Scientist: The target is ribosomal RNA small subunit methyltransferase G from Vibrio cholerae.

Target sequence: MNPLRVKLDALISKTSLTVTEQQREQLVGYVQLLDKWNKAYNLTSVRDPMEMLVKHILDSLVVSPHLVGERFIDVGSGPGLPGIPLAIMHPDKEFVLLDSLGKRIRFLKQVIHDLKINNVLPVQSRVEEFDPESGFDGVLSRAFASMTDMVNWCQHLPKPNAGVFLALKGVRPDDEITLLPEWCSVTDIKALQVPELEGERHLVILSRKG

Starting minibinder: SAEEKAMKNARFLIRMLIRGLTSAGDRVTDDEVRDDFAWLRSLFIHRGYSPAILALLDRHAEAHLEERRRARQ

The predicted pose of the binder on its target:
Amino acid sequence: MNPLRVKLDALISKTSLTVTEQQREQLVGYVQLLDKWNKAYNLTSVRDPMEMLVKHILDSLVVSPHLVGERFIDVGSGPGLPGIPLAIMHPDKEFVLLDSLGKRIRFLKQVIHDLKINNVLPVQSRVEEFDPESGFDGVLSRAFASMTDMVNWCQHLPKPNAGVFLALKGVRPDDEITLLPEWCSVTDIKALQVPELEGERHLVILSRKG
Amino acid sequence: SAEEKAMKNARFLIRMLIRGLTSAGDRVTDDEVRDDFAWLRSLFIHRGYSPAILALLDRHAEAHLEERRRARQ
């Protein structure tokens, strides 16, 4: 019996998410790899792998129902959050995981290889240097201090007509919304329920004004 | 068809790899570029992509390395 698997199963049971046996194995494996590598590389401040299930895995998984489209980028992905859990949940979507630090890219490559996560491409680049030519259906990030910073730094990344920004926030960011640049607006705010996580979580969906 | 979808996805991933390598510019060596294409090739093999798709990747790798060589002349 794997205690991480028992805990993951219990957490998932408190959600309406459908997670297959293979996906559960991949999610546990990701936590195990993160725990292993974190000892040497300080990939996350969350040291307890049981806490990683709540603060990293479930915190990522609850975004899953809100992904529209086929192609996504996770900017400043770090050790792959939320990108790796979401890619596991959506094997039919493509994810680019962007980070500027080589050790994080090497970790991601190991995760992808070991867990057979075939829909992820890690890319080592700074966001301002990465020109994808075509855009993405969704731009995910947890790396920016504000939504204004996110949309300004990532404005070249969403598809021109239908691409969106997917901002991962704690409390409902009403003050930040008033500060958004004129070209960008909020189209939806989703309150997210993360089992056993204290505090609020929100997904803010933003697009260019058309 | 499944092959058409695989080809579309392969072209996308090849483009994203090349755009990342272009972003890195001279901060990566040709050997590191070869390593990245080999890694993507391994990923394509794990996806079960056809020999036609693997050949496409190989042609893009060769073309990109030639482009880098010409830029240094």
């Amino acid at each position: 019996m794997n205690p991480l698997r028992v805990k993951l199963d219990a957490l998932i049971s408190k959600t309406s998410l459908t997670v297959t046996e293979q996906q559960r194995e991949q999610l546990v494996g990701y936590v195990q790899l993160l725990d292993k590598w974190n000892k040497a590389y300080n990939l996350t401040s969350v040291r307890d792998p049981m806490e990683m299930l709540v603060k990293h895995i479930l915190d990522s998984l609850v975004v899953s129902p809100h992904l529209v489209g086929e192609r996504f980028i996770d900017v400043g992905s770090g050790p792959g959050l939320p990108g790796i859990p979401l890619a596991i949940m959506h094997p039919d979507k493509e994810f680019v995981l962007l980070d500027s630090l080589g050790k994080r890219i090497r970790f991601l490559k190991q995760v992808i290889h070991d867990l057979k996560i075939n829909n992820v491409l890690p890319v080592q680049s700074r966001v301002e240097e990465f020109d994808p030519e075509s855009g993405f259906d969704g731009v995910l990030s947890r790396a920016f201090a504000s939504m204004t910073d996110m949309v300004n730094w990532c404005q070249h990344l969403p598809k021109p007509n239908a691409g969106v920004f997917l901002a991962l926030k704690g409390v409902r960011p009403d003050d930040e919304i008033t500060l958004l640049p004129e070209w960008c607006s909020v189209t939806d705010i989703k309150a997210l329920q993360v089992p056993e996580l204290e505090g609020e979580r929100h997904l803010v969906i933003l697009s260019r004004k058309g | 068809s499944a092959e058409e979808k695989a080809m579309k996805n392969a072209r996308f991933l090849i483009r994203m790899l090349i755009r990342g390598l272009t972003s890195a510019g001279d901060r990566v060596t040709d050997d590191e570029v070869r390593d990245d294409f080999a890694w993507l090739r391994s990923l394509f093999i794990h996806r079960g992509y056809s020999p036609a798709i693997l050949a496409l990747l190989d042609r893009h790798a060769e073309a990109h390395l030639e482009e880098r060589r010409r830029a240094r002349q």

All structures and binding changes here are computed predictions, not laboratory measurements.

Is F to Q at binder position 12 an upgrade?

Colleague: No, a large predicted downgrade, so F12 stays. From the first helix, its ring rests against the target's R71, E94, V96 and F136. Glutamine only grazes the target, and the binder adopts a different pose. The broad nonpolar ring probably serves as an anchor.

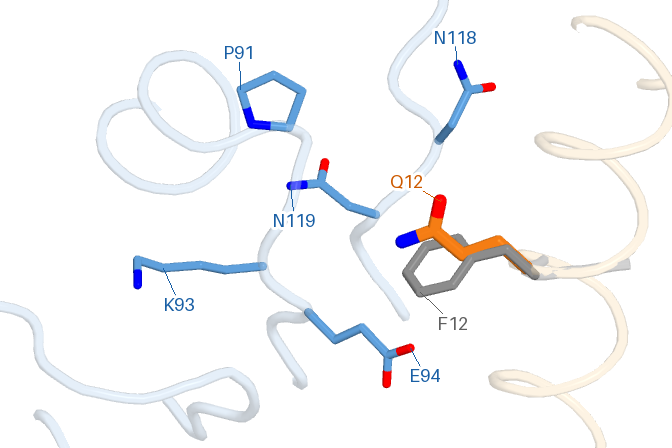
F to Q at position 12, with the old binder overlaid on the new pose, the old side chain gray, the new one orange, and target residues including E94, N118 and N119 blue. Dashes in these pictures mark polar contacts in a single prediction; the discussion ignores those that don't recur across predictions.

Scientist: Were the binder to carry H to A at position 46, how would it fare?

Colleague: Likely better, and this variant becomes the running best. Histidine, on the second helix, only brushes the target's H113 and N118, and alanine just brushes N118. Such faint contacts don't explain the predicted gain.

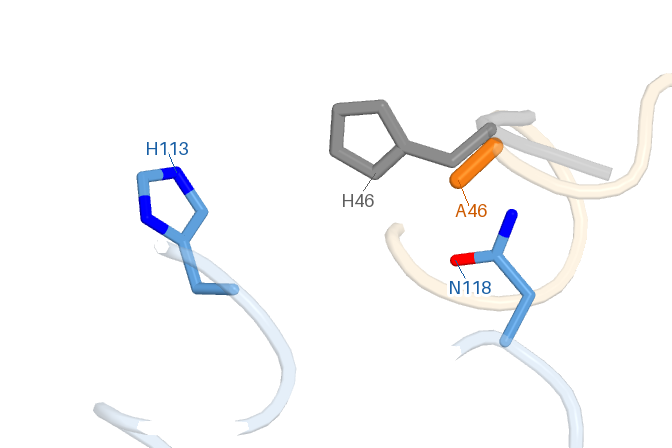
H to A at position 46, with target H113 and N118.

Scientist: Tell me whether S to A at position 23 affects binding.

Colleague: It isn't predicted to, so serine stays. This first-helix residue loses its hydrogen bond to target S125 but still lies against E129, suggesting that the hydroxyl adds little.

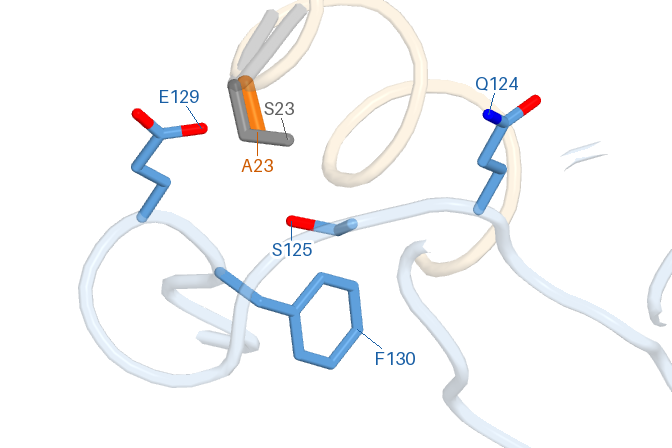
S to A at position 23, with target Q124, S125, E129 and F130.

Scientist: Would ordering L to Q at position 13 give me a better binder?

Colleague: Yes, a better one by prediction, and the mutation is carried forward. Leucine, on the first helix, leans on target L121, whereas glutamine hydrogen-bonds to the backbone of target N118 and V120. An amide plausibly suits this spot because it satisfies backbone groups that leucine cannot, though contacts elsewhere also shift.

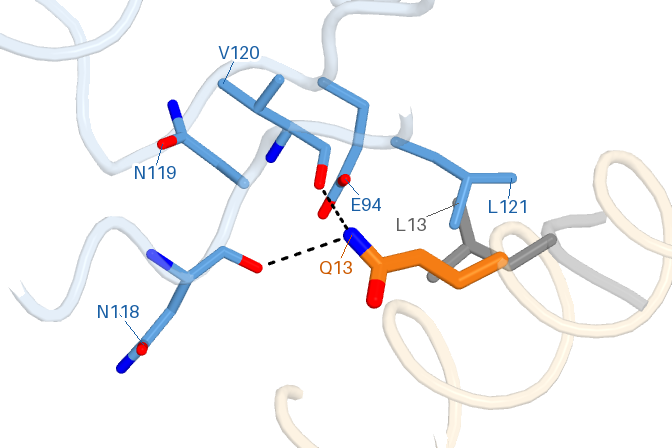
L to Q at position 13, with target N118, V120 and L121.

Scientist: With Q13 in place, is S to A at position 23 an upgrade?

Colleague: No, more of a predicted sidegrade, and serine remains. Alanine gives up hydrogen bonds to target S125 and to the E129 backbone while still touching E129. Those bonds again look dispensable.

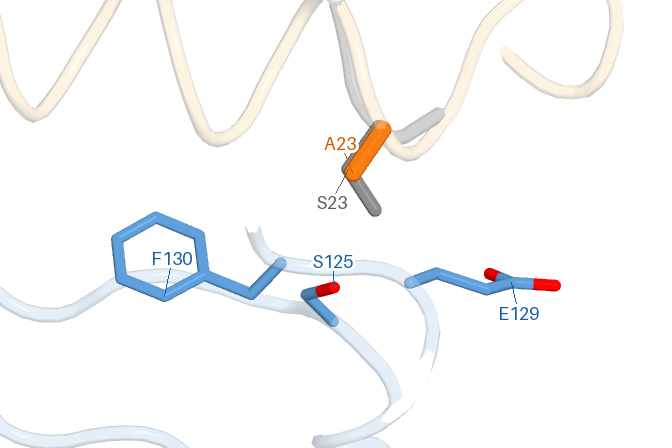
S to A at position 23, with target S125, E129 and F130.

Scientist: Were the binder to carry N to L at position 9 and R to L at position 47, how would it fare?

Colleague: It is expected to beat the running best, so both are kept. On the first helix, position 9 trades hydrogen bonds with target E94 and the N118 backbone for packing against N118 and N119. On the second, position 47 loses its hydrogen bonds to target N118 but stays against it and reaches K116. Exposed hydrogen bonds compete with water, so covering this loop with leucines may be worth more. Neither mutation can be credited alone.

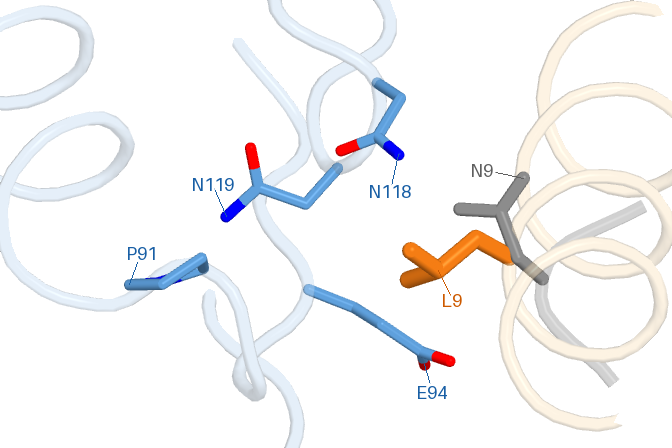
N to L at position 9, with target E94, N118 and N119.

Scientist: Tell me whether L to F at position 9, with L to S at position 40, affects binding.

Colleague: It seems to: predicted binding weakens sharply, and both are dropped. Phenylalanine leaves target N118 for D92 and E94 while keeping N119, and binder Q13 loses both bonds to the target backbone. On the second helix, serine loses leucine's faint contact with target L121. The ring may crowd the loop, or serine may loosen the binder's core, but this variant can't separate the two.

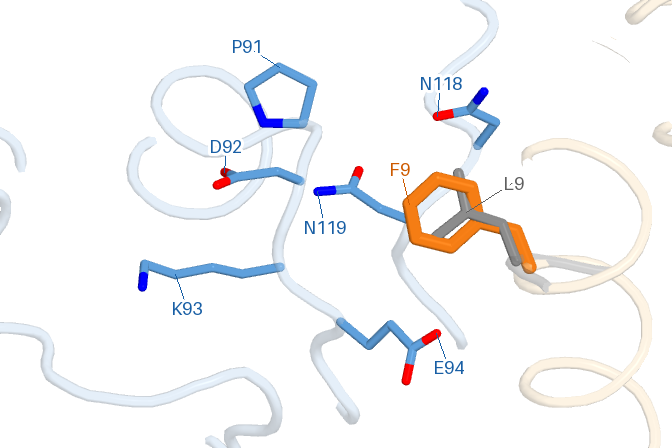
L to F at position 9, with target D92, E94, N118 and N119.

Scientist: Would ordering F to Y at position 12 plus A to K at position 46 give me a better binder?

Colleague: No, a far worse one is expected, so neither is kept. Tyrosine retains target R71 and E94 but loses F95 and V96. Where alanine skims target H113 and K116, lysine presses against both and hydrogen-bonds to the H113 backbone. Meanwhile, binder M16 and L17 come off target L121. A hydroxyl may be unwelcome on the nonpolar patch, although either mutation could be responsible.

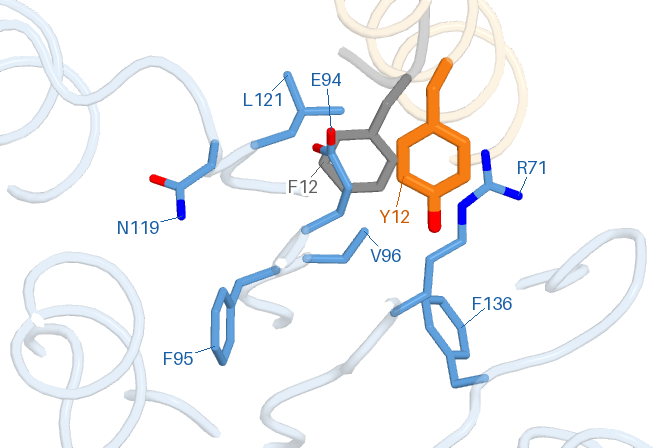
F to Y at position 12, with target R71, E94, F95 and V96.

Scientist: Is I to V at position 45 an upgrade?

Colleague: No, it's modelled as a sidegrade, and isoleucine stays. Neither side chain makes lasting contact with the target from this second-helix site, which probably explains why trimming a carbon matters little.

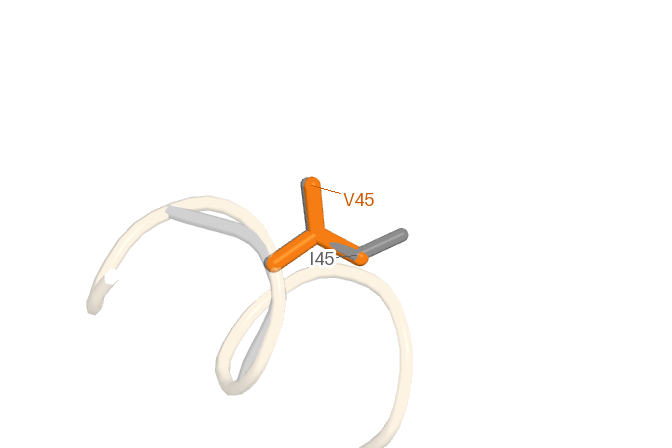
I to V at position 45, with no target residue near enough to draw.

Scientist: Were the binder to carry R to E at position 15, how would it compare with the running best?

Colleague: It is predicted to be on par, and arginine stays. Binder R15, on the first helix, has no steady target partner, while glutamate forms a salt bridge with target R71. The cost of pulling those charges from water may cancel the benefit.

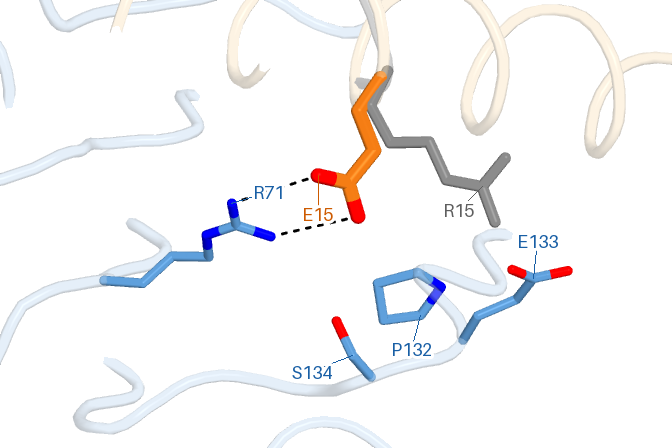
R to E at position 15, with target R71, P132, E133 and S134.

Scientist: Tell me whether F to K at position 12 affects binding.

Colleague: It seems to: predicted binding weakens greatly, so F12 remains. Of the ring's target partners, R71, E94, F95 and V96, lysine keeps only E94. The pose shifts, and binder Q13 loses its bonds to the target backbone. As with glutamine, a flexible, polar-tipped chain seems unable to replace the ring's packing.

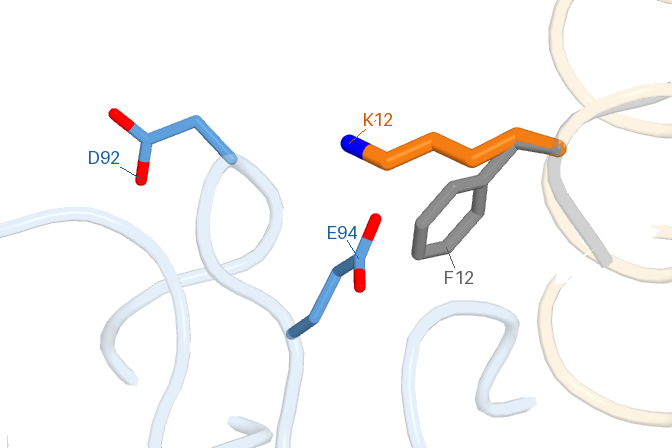
F to K at position 12, with the old binder overlaid on the new pose beside target D92 and E94.

Scientist: Would ordering R to Q at position 27 give me a better binder?

Colleague: No, an equivalent one by prediction, so R27 stays. This loop residue exchanges a salt bridge with target E129 for a hydrogen bond, suggesting that the charge isn't essential.

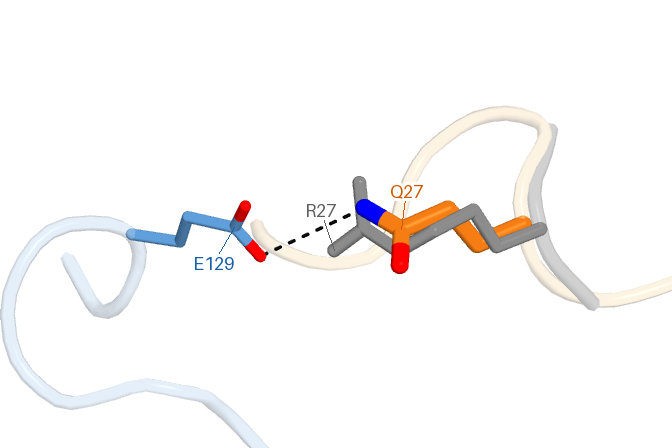
R to Q at position 27, with target E129.

Scientist: Is K to N at position 5, with Q to N at position 13, an upgrade?

Colleague: No, a computed sidegrade, and neither is adopted. Position 5, on the first helix, loses a glancing contact with target D92. The shorter amide at 13 misses target V120 but still bonds to the N118 backbone and touches L121, which may be enough.

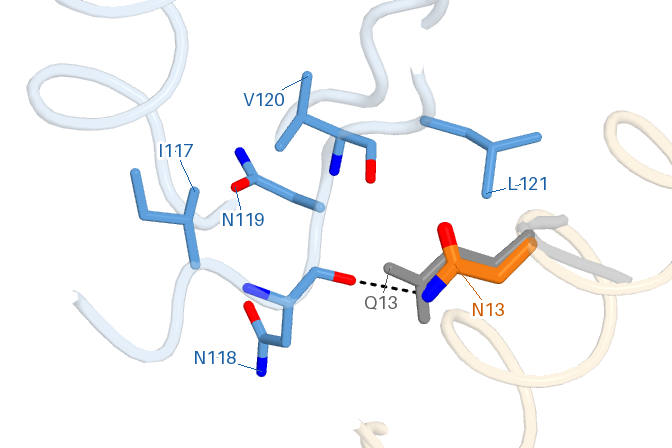
Q to N at position 13, with target N118, V120 and L121.

Scientist: Were the binder to carry L to D at position 43, how would it fare?

Colleague: Far worse by prediction, so leucine stays. From the second helix, it nestles against target I112 and H113. Aspartate hydrogen-bonds to H113 but loses I112, and binder Q13 loses its bond to the target's N118 backbone. Placing a charge against this partly nonpolar surface is probably costly.

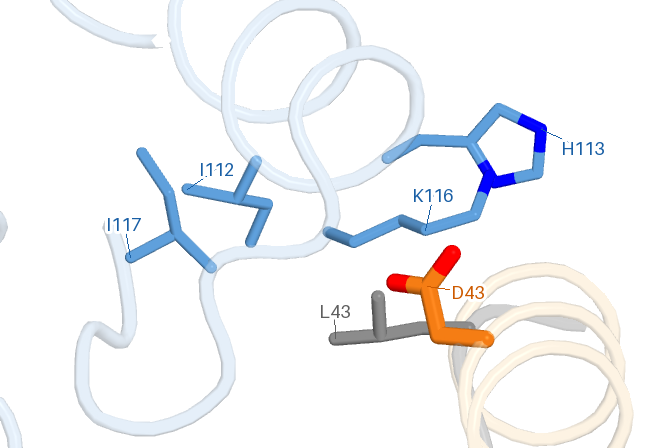
L to D at position 43, with target I112, H113 and K116.

Scientist: Tell me whether R to T at position 15 affects binding.

Colleague: It doesn't appear to in the prediction, and arginine remains. Neither residue steadily engages the target, consistent with a tolerant position.

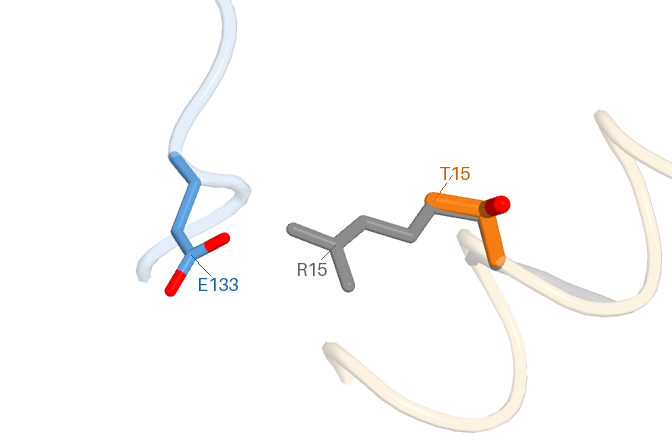
R to T at position 15, with target E133.

Scientist: Which design is best overall?

Colleague: The one with H to A at position 46, L to Q at position 13, N to L at position 9 and R to L at position 47. It is predicted to bind far better than the start, with a confidently modelled interface.

Its sequence: SAEEKAMKLARFQIRMLIRGLTSAGDRVTDDEVRDDFAWLRSLFIALGYSPAILALLDRHAEAHLEERRRARQ

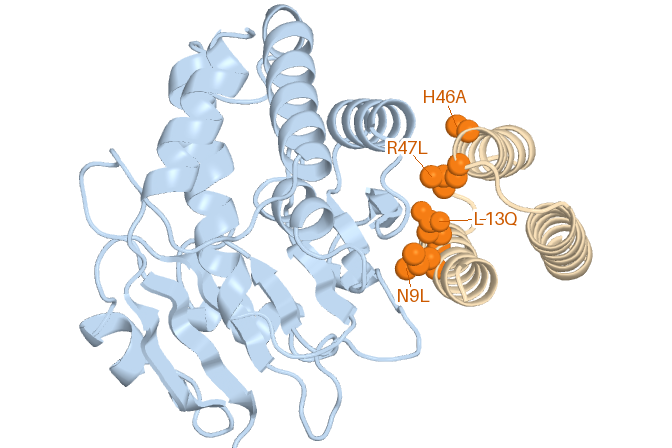
The final complex, with the target pale blue, the binder pale orange and side chains that differ from the start as orange spheres.

Scientist: What does this target want from a binder?

Colleague: The predictions favor phenylalanine at binder position 12 against target R71, E94, F95 and V96, an amide at 13 bonding to the target backbone around N118, and leucine at 43 against target I112 and H113. They also favor leucines at 9 and 47, as a pair around target N118, and alanine over histidine at 46.

Binder M16, L17 and W39 cover target L121, while binder R19 pairs with target D131 and E133, and binder D36 with target K109, though no variant tests these residues. Binder positions 15, 23, 27 and 45 tolerate the mutations tried without gaining.

The predictions argue against flexible polar residues at 12 and aspartate at 43, and against pairing F9 with S40 or Y12 with K46 in the binder. A new hydrogen bond or salt bridge is no guarantee of improvement, especially when nonpolar packing is lost to make it.